Engineer: An arginine juts from a helix at this site on our target, the bacterial UPF0102 protein US82_C0021G0005.

The target sequence is MSIFKRKGSLSVGERGEKAAAEYLKGAGYSILETNFCNKTGHRIGEIDILAKHGEEIVFVEVKTRIITQNQILPEENITNSKLYKLSKIAAFYINKNNLQNVAYRFDAITLIADSNENKAKLKHIRNIFI

The starting minibinder, 66 residues long, is NPPDSPAQERERVILMLDLLIIKAALRREPDSDRDAAALAALEAKVAETQRRFRRQGRPLPPVTIQ

Structure prediction before any mutation:
């Protein structure tokens, strides 16, 4: 992968997800799917990255924040409403793939690109459902 | 020196995200000689970009992965 991998521009969110996926691979995770959602019925939700670490299924939420003098994206924490939607789409995935007897957890990966403080940071937060 | 324009600020944060992608990719062991060559090329491009910004007096930040 490179800065110039595609001729079309990637969105901020796509860049964040790509960084998160590369981090997880380097940390020993296998990436099972990206951007999973139910394809039929009413939209339940979306899982940004589905991964496996050892015998455990890991549902990963990716949050990317850019900070400039004129723009700070507001969402810094995962709300109870978001956690509920994550749990519902995760249950759908588990049921669809017959994974009812497999251990699982929810993680977050946050990325910050801050031009005011001149810093770039990726942070992996394990077990956000506690 | 003048502060960055809004367009320059956006360019900078996009480059910061690209640096995070590359730094994350470089933390893993290459899977093959082809993968190793691709990672080395990415590392060289990162270093050249960082040198260019240093020459302009606008160094890109170090990135942090936790």
């Amino acid at each position: 992968m490179s800065i110039f991998k595609r001729k079309g521009s990637l969105s901020v969110g796509e860049r964040g997800e790509k960084a998160a996926a590369e981090y997880l691979k380097g940390a020993g995770y296998s990436i099972l799917e990206t951007n999973f959602c139910n394809k039929t019925g009413h939209r339940i939700g979306e899982i940004d990255i589905l991964a496996k670490h050892g015998e455990e299924i890991v549902f990963v939420e990716v949050k990317t924040r850019i900070i400039t003098q004129n723009q700070i994206l507001p969402e810094e924490n995962i709300t109870n409403s978001k956690l509920y939607k994550l749990s519902k789409i995760a249950a759908f995935y588990i049921n669809k793939n017959n994974l009812q007897n497999v251990a699982y957890r929810f993680d977050a990966i946050t990325l910050i690109a801050d031009s005011n403080e001149n810093k770039a940071k990726l942070k992996h937060i394990r077990n956000i459902f506690i | 020196n003048p502060p960055d324009s809004p367009a320059q600020e956006r360019e900078r944060v996009i480059l910061m995200l690209d640096l995070l992608i590359i730094k994350a990719a470089l933390r893993r062991e290459p899977d093959s000689d082809r993968d190793a060559a691709a990672l080395a090329a990415l590392e060289a491009k990162v270093a050249e970009t960082q040198r260019r910004f240093r020459r302009q007096g606008r160094p890109l930040p170090p990135v942090t992965i936790q």

How do they meet?

Analyst: The binder's first helix lies between a target helix, which carries that arginine, Arg15, and the target's strands. The binder's tail pairs with one of those strands. Every structure and binding effect here is computed, not measured.

Engineer: Could you give me your verdict on the binder mutations Ile22→Tyr and Pro61→Thr: a help, a hindrance, or neither?

Analyst: A predicted hindrance, so the starting design remains the current lead. Tyr22 only grazes the target's Ile3, where isoleucine sat snugly. In the binder's loop, Thr61 hydrogen-bonds to the backbone of target Glu117 and Asn118 but leaves Lys119. Either mutation could be responsible.

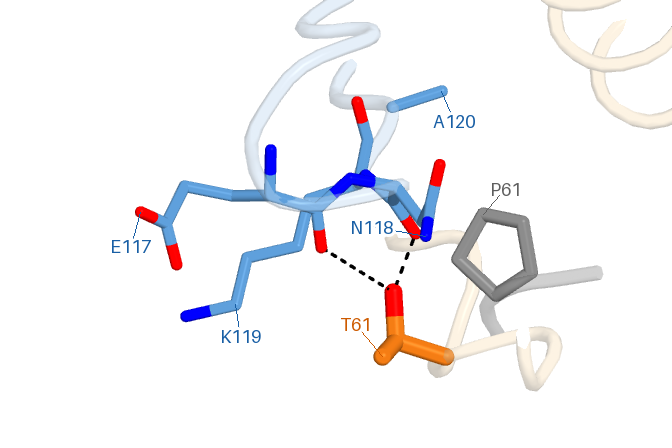
Pro61→Thr beside target Glu117, Asn118 and Lys119, with the old side chain gray, the new one orange and target residues blue. Only one of the repeated predictions is pictured each time, with dashes for its possible hydrogen bonds; some don't hold up in repeat predictions, and the text doesn't count them.

Engineer: Would Asp18→Pro with Ile65→Leu tighten or loosen the grip?

Analyst: Loosen it greatly, by prediction. No reliable pose emerges. Asp18 normally forms a salt bridge with target Arg15, while Ile65 rests on target Tyr23 and Leu122. Proline removes the charge and may disrupt the helix, though the leucine could contribute too.

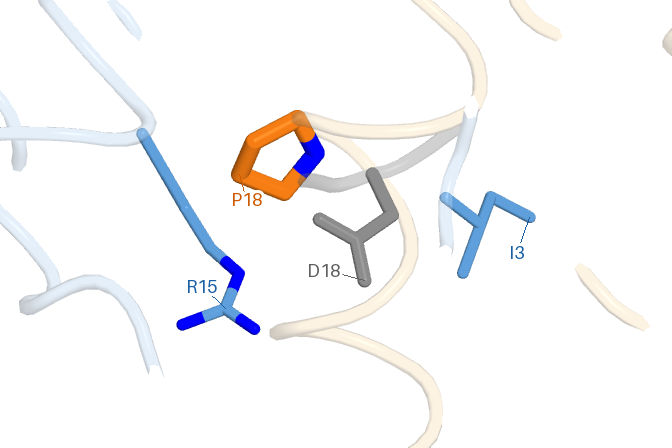
Asp18→Pro overlaid on the earlier pose, near target Ile3 and Arg15.

Engineer: Is Met16→Glu with Ala24→Asn bad news for binding?

Analyst: No, the forecast is neutral, and neither is kept. Both helix positions gain hydrogen bonds to the target's backbone, Glu16 at Asp114 and Asn24 at Ala19. But the pose shifts and packing against target Val12 and Lys121 disappears, perhaps cancelling the gains.

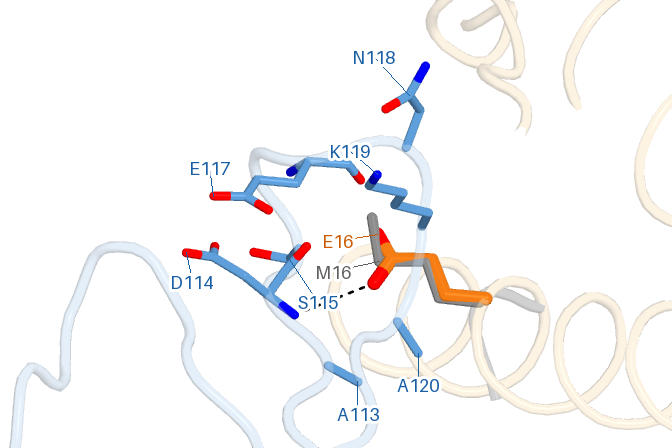
Met16→Glu among target Ala113, Asp114, Asn118 and Ala120.

Engineer: How does Glu9→Asp with Asp18→His look?

Analyst: Very poor; predicted binding deteriorates sharply. Asp9 keeps the contacts with target Thr68 and Gln69 and adds a hydrogen bond to Ser115. His18 still hydrogen-bonds to target Arg15, but the salt bridge is gone, which seems the likelier cause.

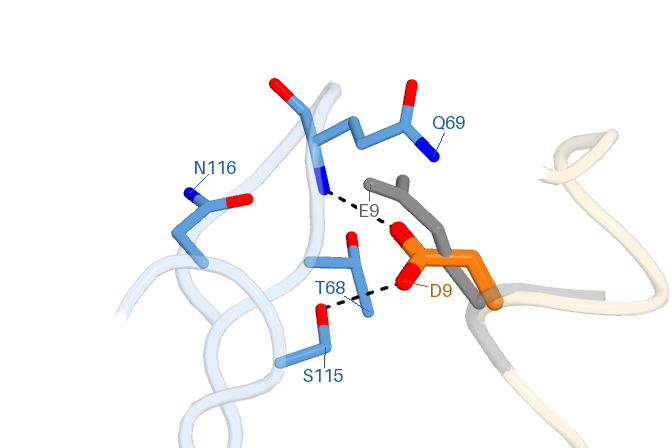
Glu9→Asp beside target Thr68, Gln69 and Ser115.

Engineer: What do Ile21→Leu and Ala24→His do to binding?

Analyst: They weaken it in the model. Leu21 leaves target Arg15 for Ile3 and Glu22, while His24 stays against target Glu22 and Tyr23. The pose shifts, binder Arg12 loses its hydrogen bond to target Asn118, and binder Lys45 nears the similarly charged target Arg15. The new shapes may seat the helix less well.

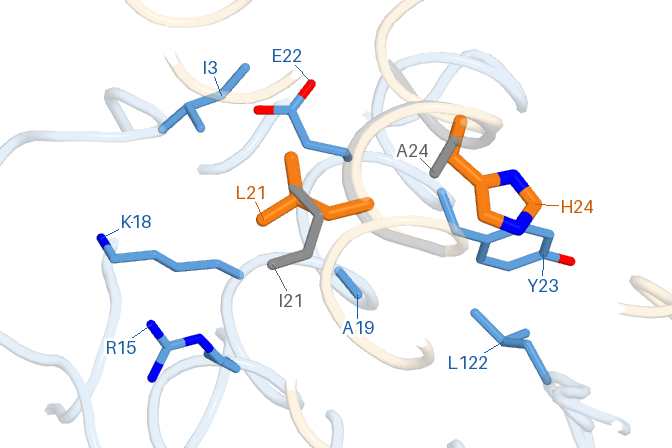
Ile21→Leu and Ala24→His facing target Arg15, Lys18, Ala19, Glu22 and Tyr23.

Engineer: Your verdict on Val13→Lys with Asp18→Glu: help, hindrance, or neither?

Analyst: A major hindrance is expected, with no trustworthy pose to inspect. Lysine puts a charge where valine nestles against target Ile66, Ala113 and Ser115. Glutamate keeps aspartate's charge but reaches farther, possibly fitting target Arg15 less well. The two effects can't be separated.

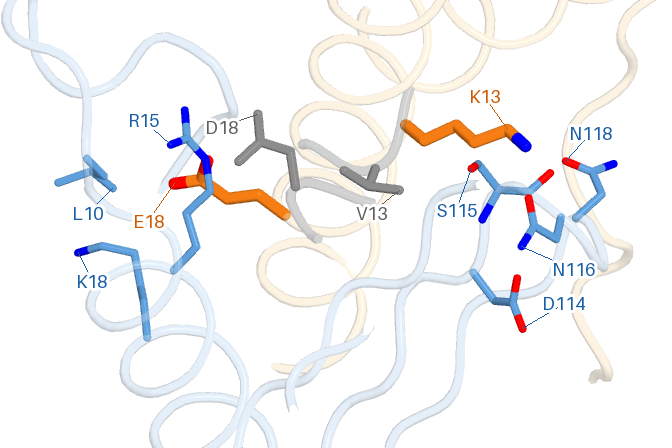
Val13→Lys and Asp18→Glu overlaid on the earlier pose, near target Arg15, Lys18 and Ser115.

Engineer: Would Glu9→Lys with Leu17→Met tighten or loosen the grip?

Analyst: Neither, the prediction says, so the starting design stays. Lys9 largely lets go of target Thr68 and Gln69. Met17 trades target Val12 for Leu111 while keeping Arg15, Thr64 and Ala113, suggesting that a flexible hydrophobic side chain can stand in for leucine.

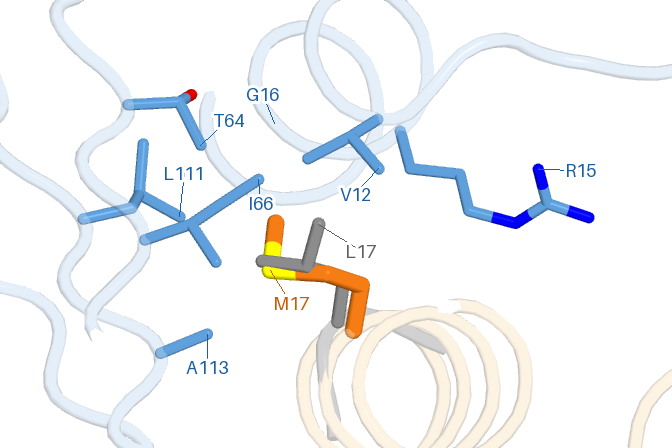
Leu17→Met among target Val12, Arg15, Thr64, Leu111 and Ala113.

Engineer: Is Val13→Ile with Arg28→His bad news?

Analyst: No, good news: predicted binding rises, and this design becomes the current lead. Ile13 meets the same target Ile66, Ala113 and Ser115, perhaps filling the space better. Just past the helix, His28 swaps a salt bridge with target Glu22 for a hydrogen bond and settles against target Lys25 and Gly26. Binder Asp31 also gains a salt bridge to that lysine. Neither mutation can take sole credit.

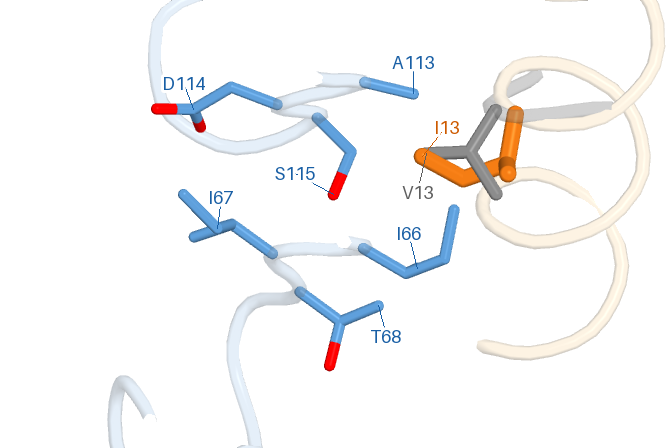
Val13→Ile beside target Ile66, Ala113 and Ser115.

Engineer: How does adding Met16→Gln and Pro62→Asp look?

Analyst: Promising: modelled binding improves, and both join the current lead. Gln16 keeps methionine's contacts with target Ala113 and Ala120 and hydrogen-bonds to the Asp114 backbone. Pro62 has no stable contact, whereas Asp62 pairs backbone to backbone with target Asn118 and Ala120. Proline lacks a backbone NH, so replacing it plausibly extends the strand pairing. The backbones of binder Pro59 and Leu60 now bond to target Asn118 too.

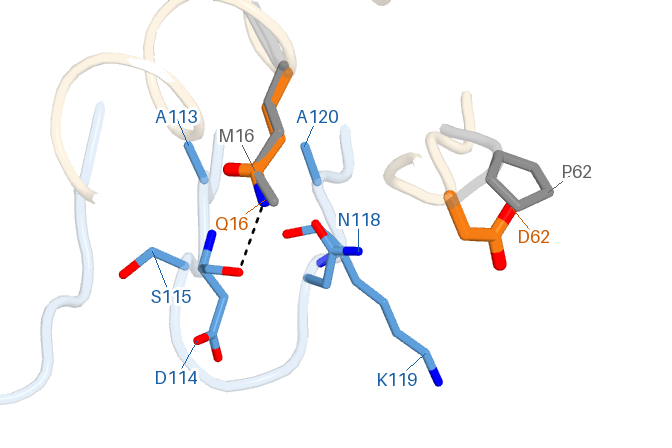
Met16→Gln and Pro62→Asp beside target Asp114, Asn118 and Ala120.

Engineer: What do Ile14→Asn and Gln16→Leu do to binding?

Analyst: They weaken computed binding severely. Asn14 still lies against target Arg15, but offers less nonpolar surface. Leu16 touches target Asn118, Lys119 and Ala120, yet its side chain cannot hydrogen-bond to Asp114. Binder Arg12 also loses its hold on target Asn118. Any of these losses may count.

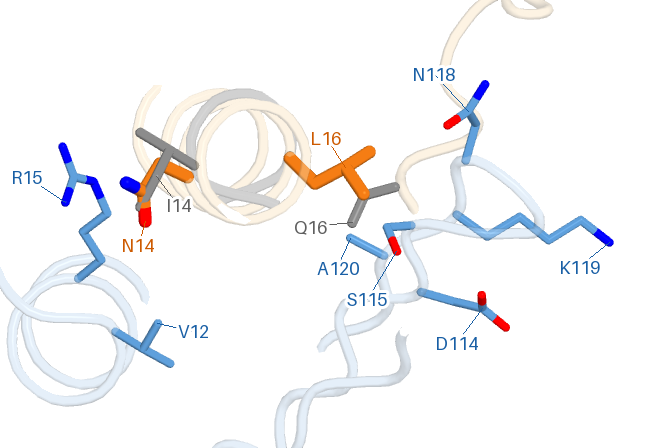
Gln16→Leu and Ile14→Asn near target Arg15, Asp114 and Asn118.

Engineer: Is Leu17→Trp with Ala24→Lys a help, a hindrance, or neither?

Analyst: A large predicted hindrance. Trp17 reaches more of the target, adding Thr64, Leu111 and Ile112, and Lys24 keeps alanine's neighbours. However, binder Ile13 loses target Ala113, and binder Arg12 loses target Asn118. The added bulk may disturb how the rest of the helix sits.

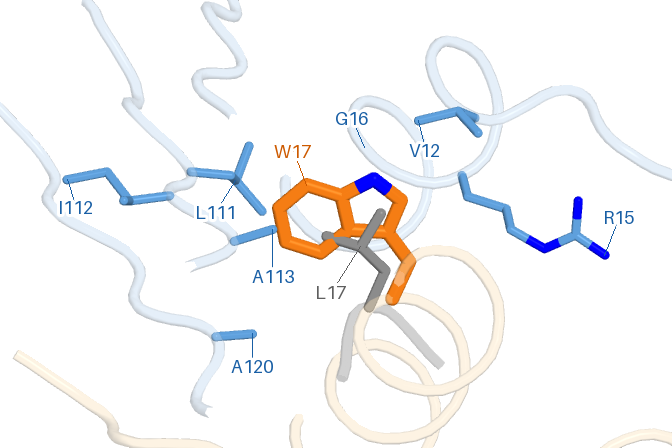
Leu17→Trp among target Val12, Arg15, Leu111, Ile112 and Ala113.

Engineer: Would Asp18→Leu with Asp31→Asn tighten or loosen the grip?

Analyst: Loosen it drastically, as modelled. Two salt bridges vanish, leaving Leu18 just brushing target Arg15 and Asn31 scarcely reaching target Lys25. Neutral side chains seem poor partners for these positive charges, though each bridge's share is unclear.

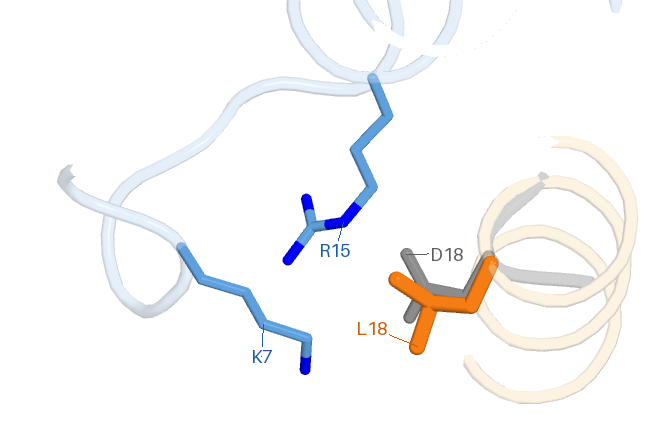
Asp18→Leu near target Lys7 and Arg15.

Engineer: Is Asp62→Thr with Thr64→Ser bad news?

Analyst: No, it's neutral news for predicted binding, and the current lead stands. Thr62 keeps the backbone bonds to target Asn118 and Ala120, and Ser64 keeps those to target Ala120 and Leu122. Pairing through the main chain probably explains the tolerance.

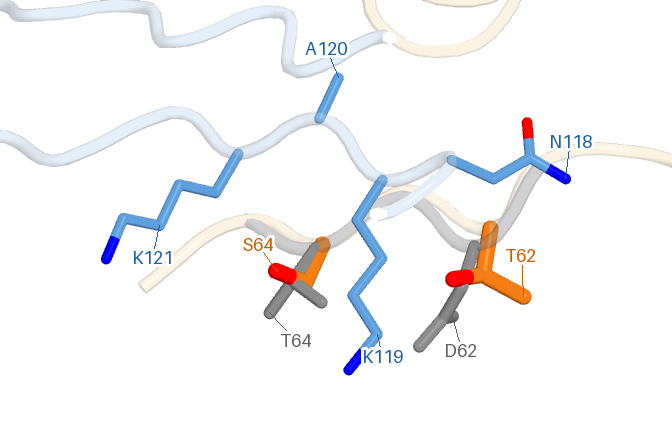
Asp62→Thr and Thr64→Ser along target Asn118 through Lys121.

Engineer: How does Glu9→Gly with Asp31→Glu look?

Analyst: Unremarkable, with expected binding about the same, so neither carries forward. Gly9 gives up the contacts with target Thr68 and Gln69, suggesting they contribute little. Glu31 preserves the negative charge and the salt bridge with target Lys25.

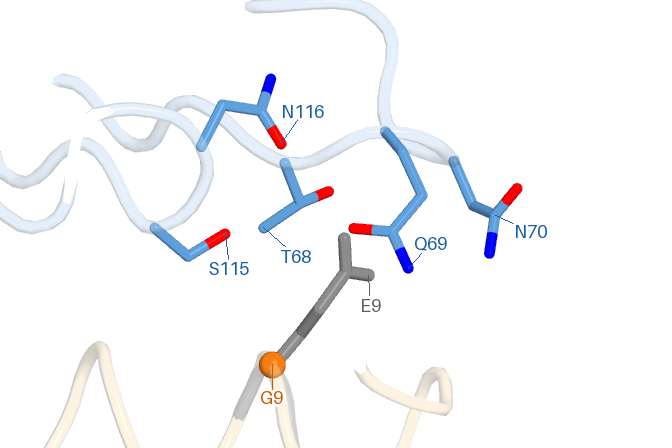
Glu9→Gly near target Thr68, Gln69 and Ser115.

Engineer: What do Ala25→Lys and Asp62→Tyr do to binding?

Analyst: They weaken it greatly in the prediction. The new lysine touches target Glu22, as alanine does, but binder Asp31 loses its salt bridge to the target's own Lys25. Tyr62 makes no lasting contact, forfeiting the backbone bonds to target Asn118 and Ala120. Either disruption could explain the drop.

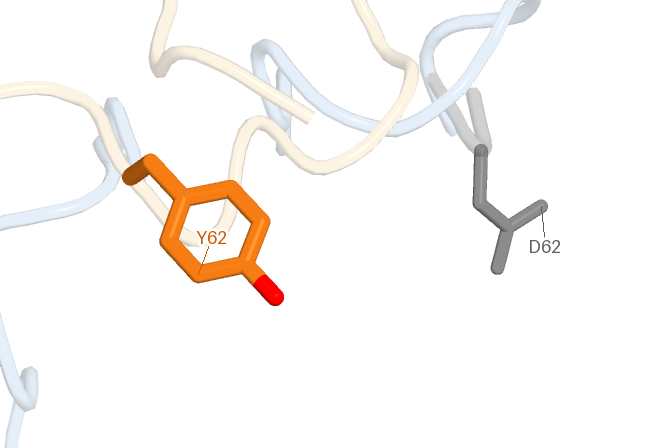
Asp62→Tyr with the old binder overlaid on the new pose and no target residue close enough to draw.

Engineer: And your verdict on Gln16→Leu with Val63→Leu?

Analyst: A severe hindrance to computed binding. Leu63, like valine, only skims target Ala120. Leu16 again loses the bond to target Asp114, and binder Arg12 and Leu60 lose theirs to target Asn118. Both designs with this leucine fare badly, which points toward it, although it never appears alone.

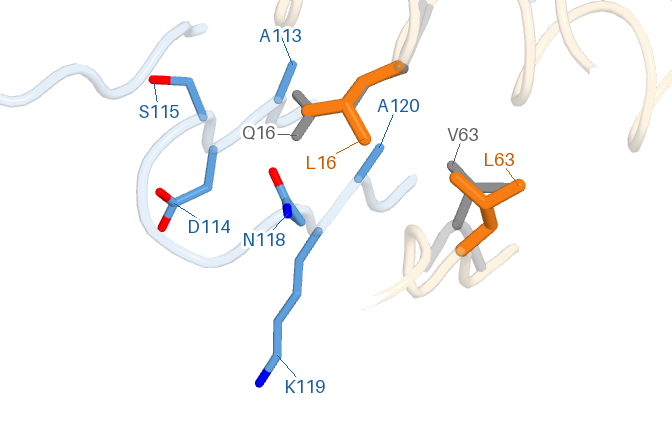
Gln16→Leu and Val63→Leu near target Ala113, Asp114, Asn118 and Ala120.

Engineer: Which design comes out best overall?

Analyst: The one carrying Val13→Ile, Met16→Gln, Arg28→His and Pro62→Asp. It is predicted to bind far better than the start, with a confidently modelled interface.

Its sequence is NPPDSPAQERERIILQLDLLIIKAALRHEPDSDRDAAALAALEAKVAETQRRFRRQGRPLPDVTIQ

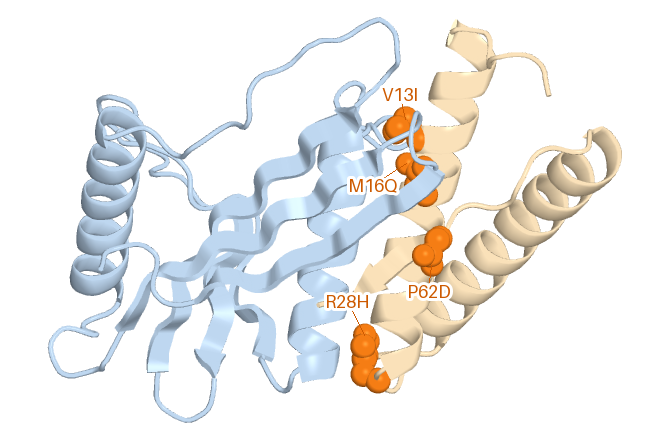
The whole final complex, with the target pale blue, the binder pale orange and side chains that differ from the start as orange spheres.

Engineer: So what does this target want from a binder?

Analyst: The mutations come in pairs, so individual preferences are inferences. The predictions favor a helix with medium-sized hydrophobic side chains: Ile13 against target Ile66 and Ala113, and Leu17 and Ile21 around target Arg15. They favor Asp18 bridging to that arginine, since every design replacing it fares far worse, even with glutamate. Polar contacts complete that face, with Gln16 to target Asp114, Arg12 to target Asn118, His28 to target Glu22, and an acid at position 31 to target Lys25.

In the binder's tail, they favor small polar residues at 62 and 64, their backbones paired with the target strand. Binder position 9 seems permissive. They disfavor proline in the middle of the helix, proline or tyrosine at 62, leucine at 16, lysine at 13 and the bulk of tryptophan at 17.